An arginine juts from a loop of the target, next to a patch of small and hydrophobic strand residues. The target is an RNA-binding S4 domain-containing protein from Sphingomonas, and the binder is a nanobody. Every structure and every shift in binding here comes from a computational model that judges predicted interfaces, and none is measured.

Target: MADTTLRLDQFLCFARFARTRSIAQALIGEGHIRLDGRAIHKSSAQVKVGSVLGLPVGGQVRVVRVEAIPDRRGPAPEAQACYRDLV

Starting binder: EVQLVESGGGLVQPGGSLRLSCAASGFTLDDDLMSWVRQAPGKGLEWVSYIFLRDGFTNYADSVKGRFTISRDNSKNTLYLQMNSLRAEDTASYYCARISFREGGGIVWGQGTLVTVSS

Here is the predicted structure of the unmutated complex.
């Protein structure tokens, strides 16, 4: 079975880190998102289980490991099951 | 084997300063996320600061901004936390942690060093 991936902008939206995909794209374009330690400006960057995201919001940062790839923007508990906070 | 050993804790008066060290072995400080996390007596873990080692980006908890500085010295393979203007609420065990991007976010913790801020 091939590993499932998802575009970074879709992941941020589906996992409820951004309200809409357009907001996610704006955040990525500003260079505020880190994927595996590197600043990412491409919304199409691929996210997989095991990816580590740095999500600086409001002067704070969340560092999360992706635990599952969501297939929709579901309720908050479903979104929260897709990642684990590392810090 | 990857190991982290913290040192530099102790008893200090309010307003004082301490510098904590975290000596790393088994890996180089070049491409991971390093963090300081603290645990006050009877409380849960609170992240304090982190540094992305590749580009040097740092961030701090609001409670320590302007007072604490995270840094590293790659020649000594050591992470530091400079703590100034210490307050009683900074009393905690301080841990360094390494989060490996190559190992899918695997975490290695140090043993901790105790900081007590008291008159």
């Amino acid at each position: 079975m091939a590993d499932t991936t998802l575009r970074l902008d879709q992941f941020l939206c589906f996992a409820r880190f951004a309200r809409t995909r357009s907001i996610a794209q704006a955040l990525i374009g500003e260079g505020h998102i880190r994927l595996d330690g590197r600043a990412i400006h491409k919304s199409s960057a691929q996210v997989k289980v095991g990816s580590v995201l740095g999500l600086p919001v409001g002067g704070q940062v969340r560092v999360v490991r992706v635990e599952a790839i969501p297939d929709r923007r579901g309720p908050a508990p479903e979104a929260q099951a897709c990642y684990r906070d590392l810090v | 084997e990857v190991q982290l050993v913290e040192s530099g804790g102790g008893l200090v008066q309010p307003g004082g300063s301490l510098r904590l060290s975290c000596a790393a072995s088994g890996f180089t400080l070049d491409d991971d996320l390093m963090s300081w996390v603290r645990q006050a007596p009877g409380k849960g873990l609170e992240w304090v600061s982190y540094i992305f080692l590749r580009d040097g980006f740092t961030n701090y908890a609001d409670s320590v901004k302007g007072r604490f500085t995270i840094s590293r010295d790659n020649s000594k393979n050591t992470l530091y936390l400079q703590m100034n203007s210490l307050r009683a609420e900074d009393t905690a065990s301080y841990y360094c942690a390494r989060i490996s991007f190559r190992e899918g976010g695997g975490i290695v913790w140090g043993q901790g060093t105790l900081v007590t801020v008291s008159s």

Numbering runs sequentially along each chain, not by an antibody scheme. At the start, that arginine, target Arg34, forms a salt bridge with binder Asp55 and lies against binder Phe52 and Phe57, all in CDR2. Each candidate is built on the incumbent, the best design so far, and compared with it. Changes always refer to the binder.

The first candidate is L33I, in CDR1, where the leucine rests on target Val63. The way I see it, L33I is a predicted loss for binding. The model cannot place this variant reliably, so there are no new contacts to read. Isoleucine is just as hydrophobic, but branching next to the backbone may fit the space poorly. The starting design stays.

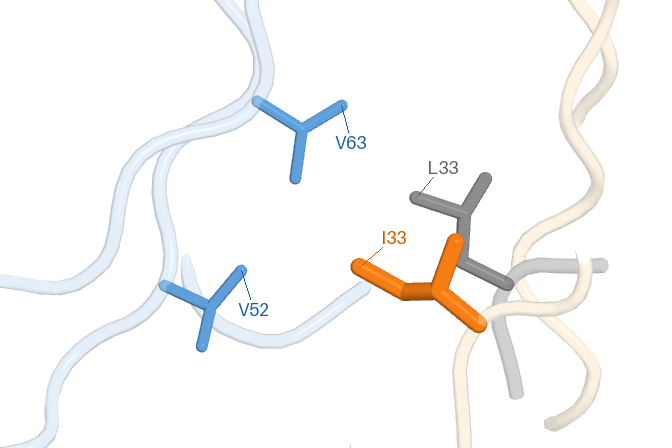
L33I beside target Val52 and Val63, with the old side chain in gray, the new one in orange and target residues in blue. Throughout, dashed lines are the polar contacts of just the one model drawn; the description keeps to bonds found in a majority of the models.

Next is F52Y/R54G/F57Y/I107V. Both phenylalanines touch target Arg34, and Phe52 also meets Gly37. Binder Arg54 presses against the like-charged target Arg38, and Ile107 in CDR3 touches target Leu86. If these changes are introduced, binding is expected to stay about the same. The tyrosines and valine keep their predecessors' partners, Gly54 makes no lasting contact, and binder Ile99 slides from target Leu86 to Val87. Conservative swaps seem tolerable in this pose, though gains and losses could be cancelling. Nothing is kept.

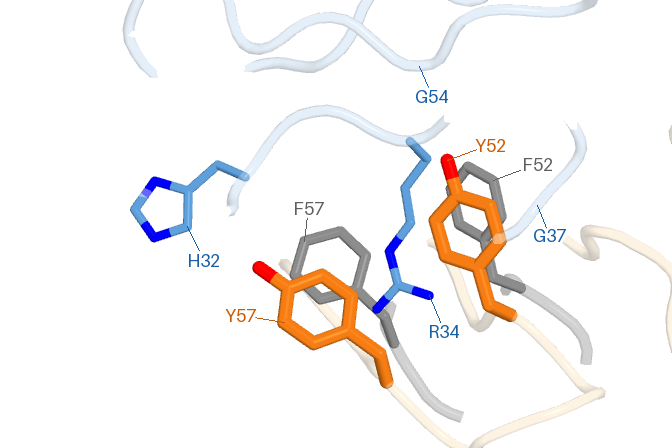
F52Y and F57Y with target His32, Arg34, Gly37 and Gly54.

N59L replaces a CDR2 asparagine that only grazes target Gly59, Gln60 and Val61. For this variant, predicted affinity relative to the incumbent rises sharply. Leu59 settles against target Pro56 and Gly59, and the whole binder shifts. Its Leu33 moves from target Val63 to Val61, while Tyr50 and framework Trp47 gain hydrogen bonds to target Gln60, the latter involving backbone. Binder Phe52 leaves target Gly37, and Arg54 eases off target Arg38. Proline and glycine offer a largely nonpolar surface, which probably suits leucine better than an amide. N59L becomes the incumbent.

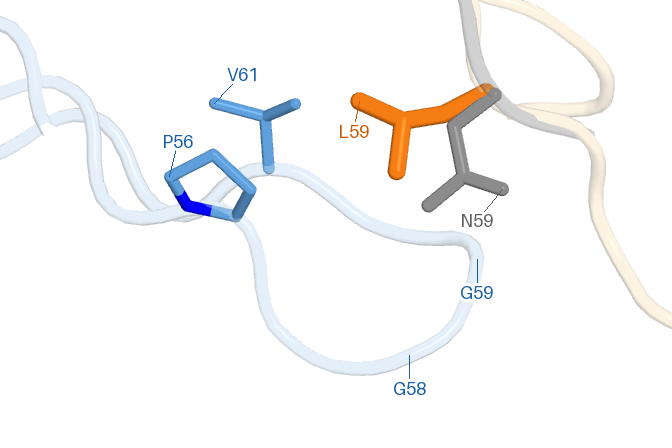
N59L with target Pro56, Gly58, Gly59 and Val61, the old binder overlaid on the new pose.

Y50W/R54A/D55E/F101P alters CDR2 and CDR3 together. Tyr50 lies along target Gln60 and Val61, hydrogen bonding to Gln60 and the Val61 backbone. Arg54 sits near target Arg38, Asp55 pairs with Arg34, and Phe101 covers target Arg34, Asp36, Gly37, Val52, Gly54 and Val63. The variant is predicted to bind much worse, and no dependable pose emerges. Tryptophan lacks the tyrosine hydroxyl and proline cannot span what phenylalanine does, but the blame cannot be divided.

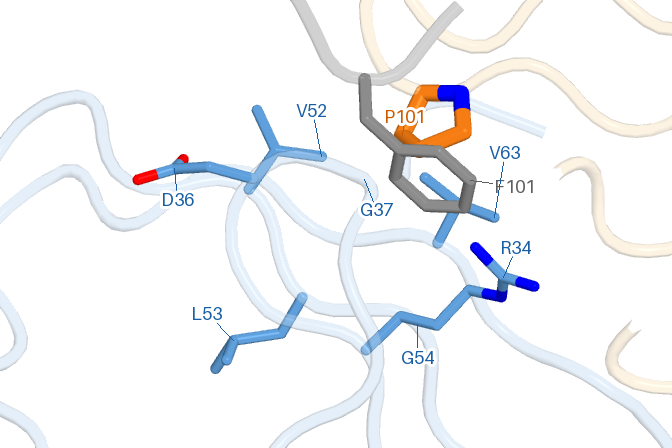
F101P among target Arg34, Asp36, Gly37, Val52 and Val63.

In Y50T/F57L/F101Y/G106A, Tyr50 and Phe101 start from those same contacts. Phe57 now rests on target His32 and Pro56, and Gly106 in CDR3 has no regular partner. As I read the prediction, this set is a large loss for binding. Its placement is uncertain. Threonine is probably too short to reach where tyrosine does, and a hydroxyl at 101 may be hard to accommodate, though neither is tested alone.

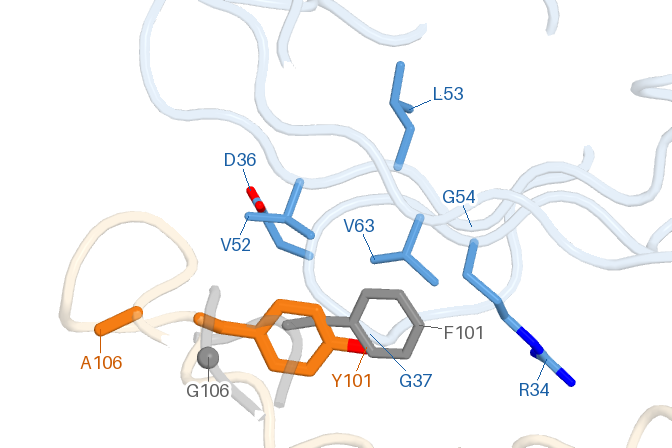
F101Y and G106A with target Arg34, Asp36, Gly37, Val52 and Val63.

F52L/F57M/F101L/G105S trades three rings for aliphatic chains and adds a serine in CDR3. Phe52 contacts target Arg34, Pro56 and Val61, Phe57 lies on His32 and Pro56, Phe101 fills the patch by Gly37, and Gly105 brushes Val52 and Leu86. With these changes, modelled binding weakens greatly. The complex has no trustworthy arrangement. The ring replacements are all hydrophobic, which suggests that shape matters too, unless the serine is responsible.

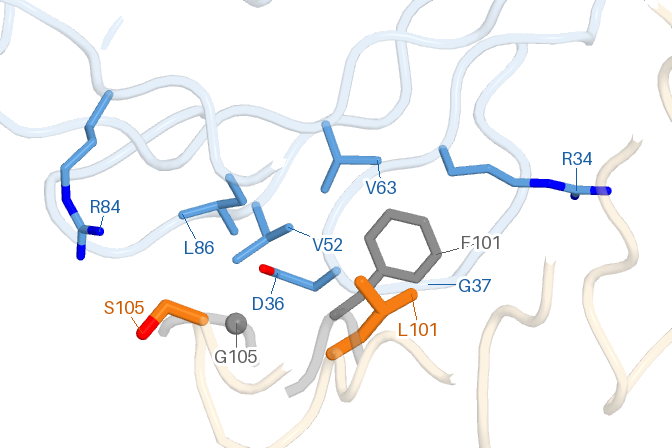
F101L and G105S with target Arg34, Asp36, Gly37, Val52 and Leu86.

F52M changes just the ring that sits among target Arg34, Pro56 and Val61. For the F52M variant, predicted affinity falls. Methionine reaches the same neighbours, so the contacts alone do not explain the drop. A flat, rigid ring may lie against arginine and proline more snugly than a flexible chain. Phe52 stays.

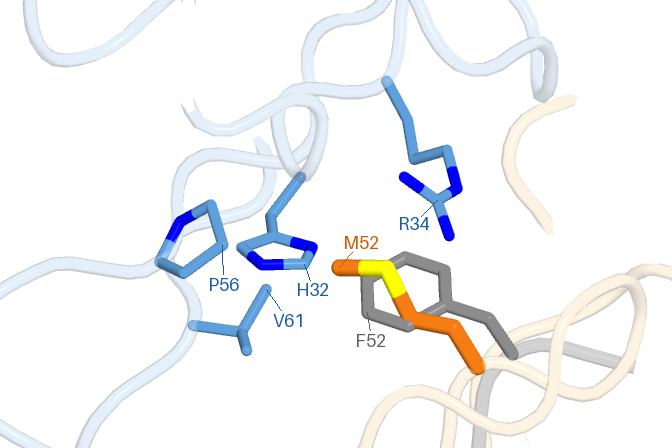
F52M with target His32, Arg34, Pro56 and Val61.

Then comes L33V/Y50Q/F52Y/F101E. Leu33, Tyr50 and Phe52 all touch target Val61, and Phe101 spans the surface from target Asp36 to Val63. This variant is computed to bind far worse, with no pose to rely on. Glutamate would put a charge near target Asp36 and the valines, and the smaller residues at 33 and 50 may uncover Val61. Any of these could contribute.

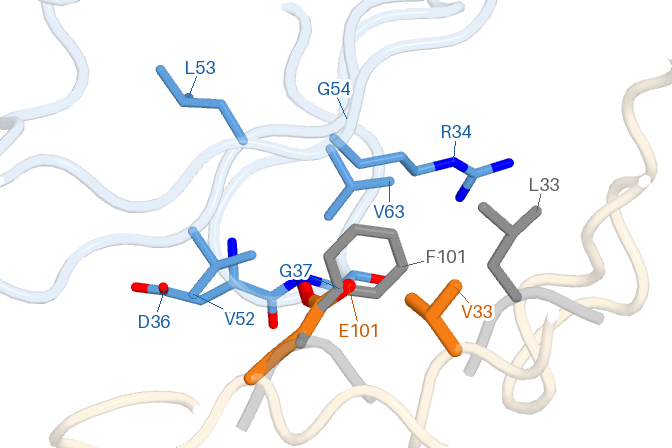
F101E and L33V with target Arg34, Asp36, Val52 and Val63.

Y50I/F52L/R54G/G106A replaces the two rings on target Val61, the arginine near target Arg38 and a glycine without a partner. To my eye, the prediction makes this a heavy loss for binding. The model finds no convincing placement. Isoleucine cannot make the tyrosine's side-chain hydrogen bonds, and leucine removes the ring at 52, so those are my suspects. The incumbent is still N59L.

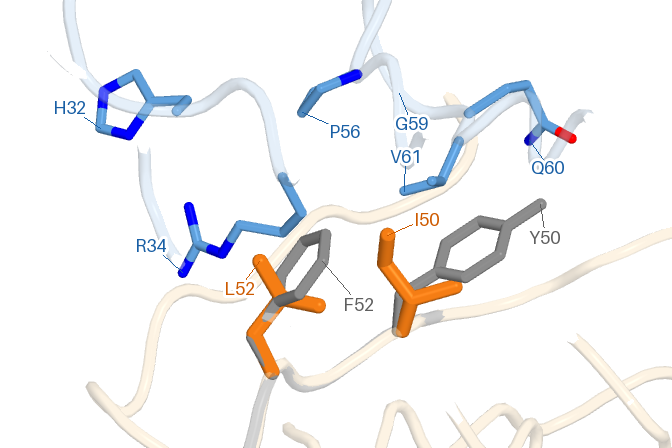
F52L and Y50I, overlaid on the earlier pose, with target Arg34, Pro56, Gln60 and Val61.

D31N neutralizes a CDR1 aspartate that forms a salt bridge with target Arg38. If D31N is introduced, binding is predicted to stay about the same. The asparagine gives up the bridge and only skims target Gly37. That ion pair apparently adds little, perhaps because water competes for both charges. The change is not adopted.

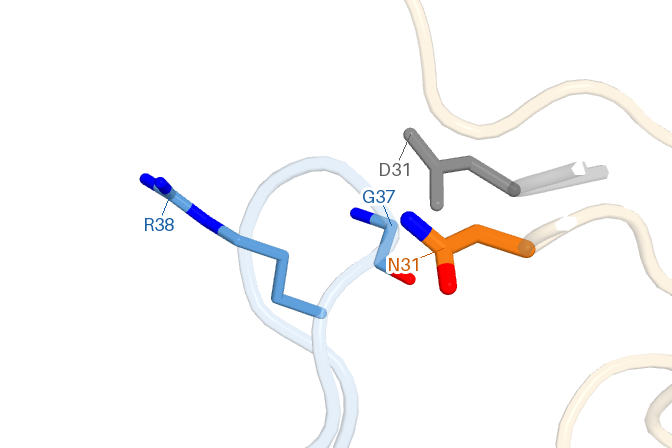
D31N with target Gly37 and Arg38.

G105Y puts a large ring where a CDR3 glycine lightly touches target Val52 and Leu86. For this variant, computed affinity falls steeply, and the pose is unresolved. There may be no room for tyrosine, or the loop may need a backbone shape that glycine adopts most easily. Gly105 stays.

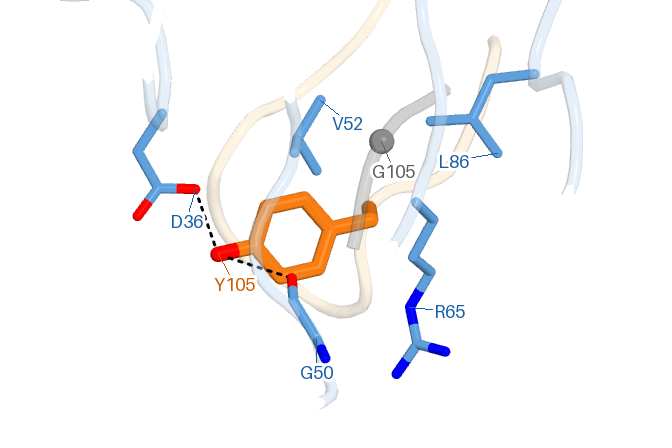
G105Y with target Asp36, Gly50, Val52, Arg65 and Leu86.

In L29F/D31N/F57W/R102E, Leu29 in CDR1 and Arg102 in CDR3 have no consistent target contact. Asp31 pairs with target Arg38, and Phe57 lies on His32 and Pro56. The variant is predicted to bind better. Trp57 keeps both partners and adds a hydrogen bond to His32, Asn31 rests on target Gly37, and Phe29 and Glu102 stay off the interface. The indole may help, as may swapping a positive charge for a negative one when the target site is rich in arginine. No single change can claim the gain, and all four enter the incumbent.

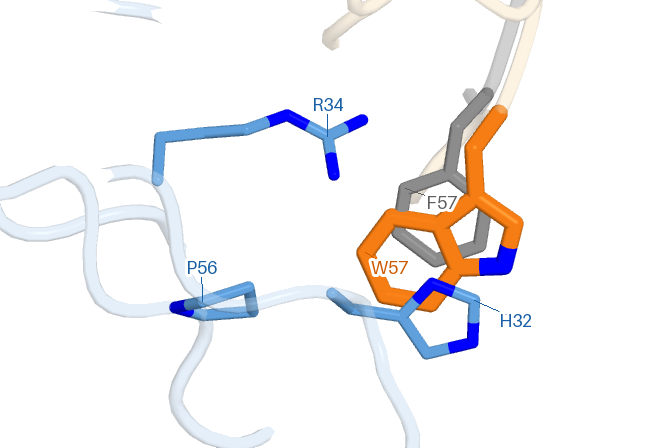
F57W with target His32, Arg34 and Pro56.

Y50S/F101N/G104F/G105R shrinks two rings and enlarges two CDR3 glycines. Tyr50 holds target Gln60 and Val61, Phe101 covers the patch around Gly37, and both glycines skim Val52 and Leu86, with Gly104 also near Arg65. I read this as a large predicted loss for binding. No pose is credible. Small polar residues would leave nonpolar surface bare, while bulk at 105 may again crowd the loop.

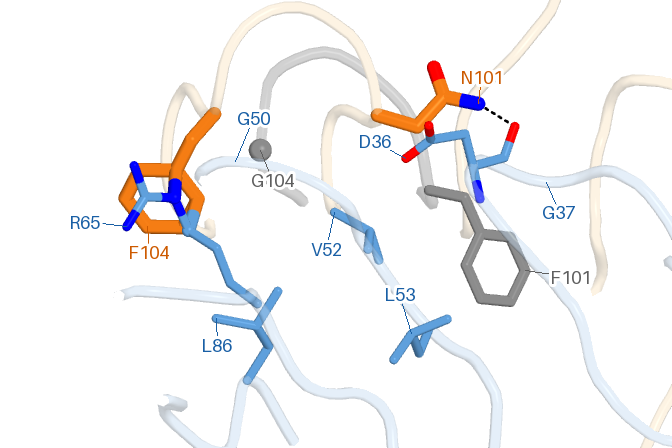
F101N and G104F with target Asp36, Gly37, Val52, Arg65 and Leu86.

Next is Y50I/W57H/L59Y/G104Y. Tyr50 bonds to target Gln60, Trp57 bonds to His32, Leu59 touches Gly59 and Val61, and Gly104 lies close to Arg65. If these changes go in, binding is expected to weaken greatly. The model cannot settle the binder on the target. Losing the Tyr50 hydrogen bonds could account for it, as could crowding from tyrosine at 59 or 104.

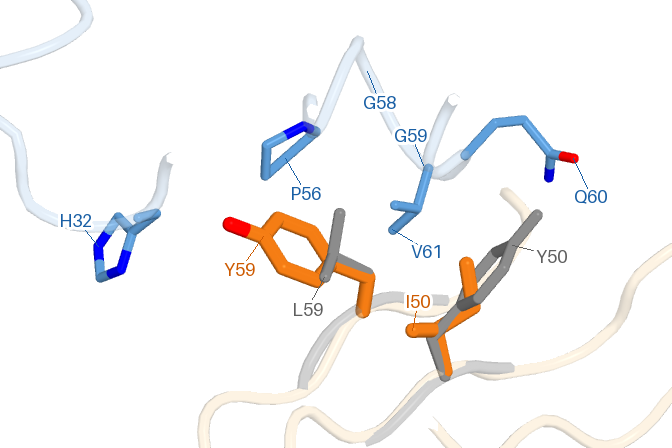
L59Y and Y50I, overlaid on the earlier pose, with target Pro56, Gly59, Gln60 and Val61.

R54G/W57F/G104Q/G106K changes two residues that currently have no stable partner, Arg54 and Gly106. It also replaces Trp57, on target His32 and Pro56, and Gly104, which grazes Val52, Arg65 and Leu86. For this variant, predicted affinity rises. Gln104 hydrogen bonds to target Arg65, Phe57 keeps its neighbours without the His32 bond, and Gly54 and Lys106 make no lasting contact. Elsewhere, binder Ile107 gains target Val87, Tyr50 loses its bond to the Val61 backbone, and Phe101 leaves Asp36. A neutral amide suits arginine and may explain the gain, but it is not isolated. The indole at 57 looks dispensable. All four changes carry forward.

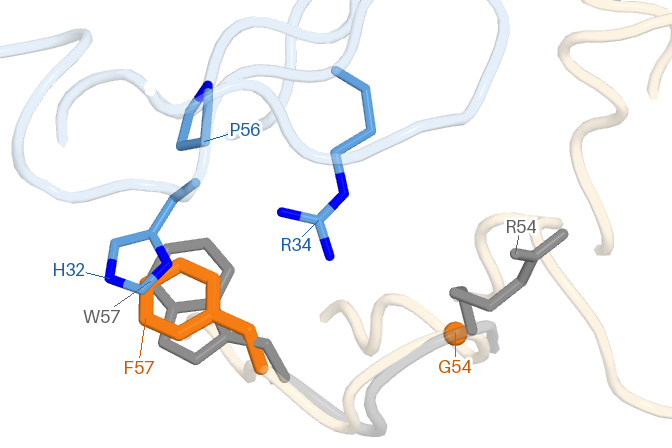
W57F and R54G with target His32, Arg34 and Pro56.

N31D/F52Y/L59N/Q104G restores three starting residues and adds a hydroxyl at 52. Asn31 skims target Gly37 and Arg38, Phe52 touches Arg34, Pro56 and Val61, Leu59 rests on Pro56 and Gly59, and Gln104 bonds to Arg65. The variant is modelled to bind far worse. Asp31 regains its Arg38 salt bridge and Gly104 makes a backbone hydrogen bond with Arg65, but Asn59 hardly reaches Val61 and Tyr52 moves to Arg34 and Gly37. The binder slips toward its starting pose, with Leu33 back on target Val63 and the Trp47 and Tyr50 bonds to Gln60 gone. This mirrors N59L, so losing the leucine is the likeliest cause.

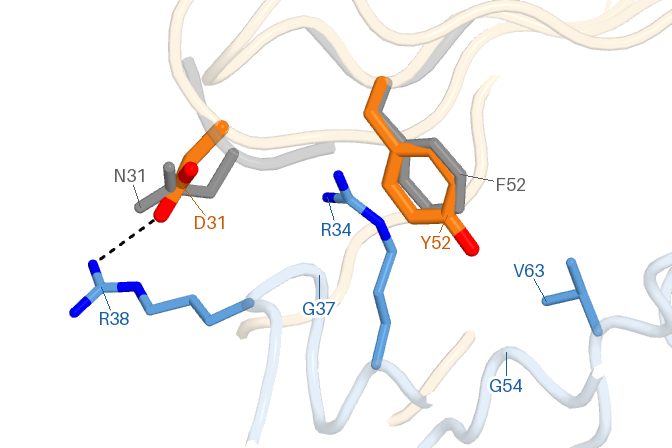
F52Y and N31D with target Arg34, Gly37 and Arg38, the old binder overlaid on the new pose.

N31W/F52E/F57T/F101Y alters the asparagine near target Gly37 and Arg38 and the phenylalanines on Pro56 (52 and 57) and on Arg34, Gly37, Gly54 and Val63 (101). The way I see it, this is a large predicted loss for binding. Trp31 bonds to the target Asp36 backbone and lies on Gly37 and Arg38. Glu52 and Thr57 both meet Arg34, the threonine through a hydrogen bond, and Tyr101 touches Asp36, Gly37 and Val52. The pose shifts and the Trp47 and Tyr50 bonds to Gln60 disappear, even with Leu59 present. New polar contacts apparently cannot make up for taking the rings off Pro56.

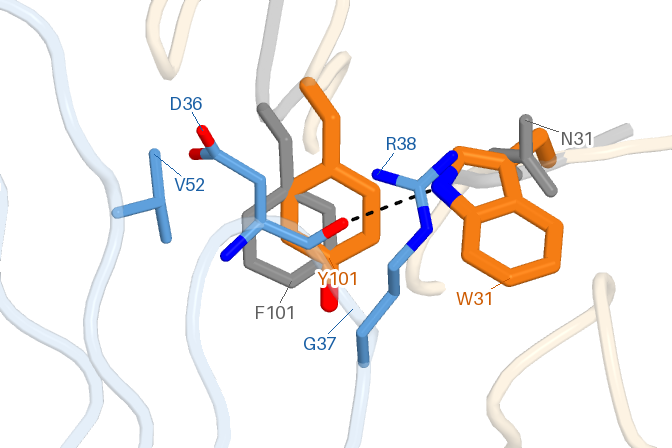
F101Y and N31W with target Asp36, Gly37, Arg38 and Val52, the old binder overlaid on the new pose.

The best design overall is L29F/D31N/R54G/N59L/R102E/G104Q/G106K. It is predicted to bind far better than the start, and its interface is modelled with confidence.

Final binder: EVQLVESGGGLVQPGGSLRLSCAASGFTFDNDLMSWVRQAPGKGLEWVSYIFLGDGFTLYADSVKGRFTISRDNSKNTLYLQMNSLRAEDTASYYCARISFEEQGKIVWGQGTLVTVSS

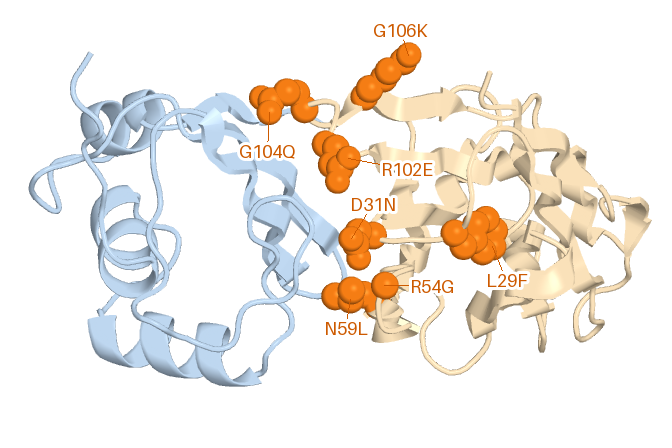
The final complex, with the target pale blue, the binder pale orange and side chains that differ from the start as orange spheres.

The predictions favor a binder that covers target Pro56, Gly59 and Val61 with nonpolar side chains. Leucine at binder 59 has the clearest support, along with leucine at 33 and an aromatic ring at 52, while phenylalanine or tryptophan serves at 57. In that pose, binder Trp47 and Tyr50 hydrogen bond to target Gln60. Binder Phe101 covers the patch between target Arg34 and Val63, and Ile99 and Ile107 meet Val87. Tyr50 and Phe101 look worth keeping, although they are only ever replaced alongside other changes. Polar partners accompany this core, Asp55 for target Arg34 and Gln104 for Arg65, whereas a salt bridge to Arg38 seems optional. The predictions argue against isoleucine at 33, methionine at 52, a bulky residue in place of Gly105, and trading the central rings for small, flexible or charged side chains.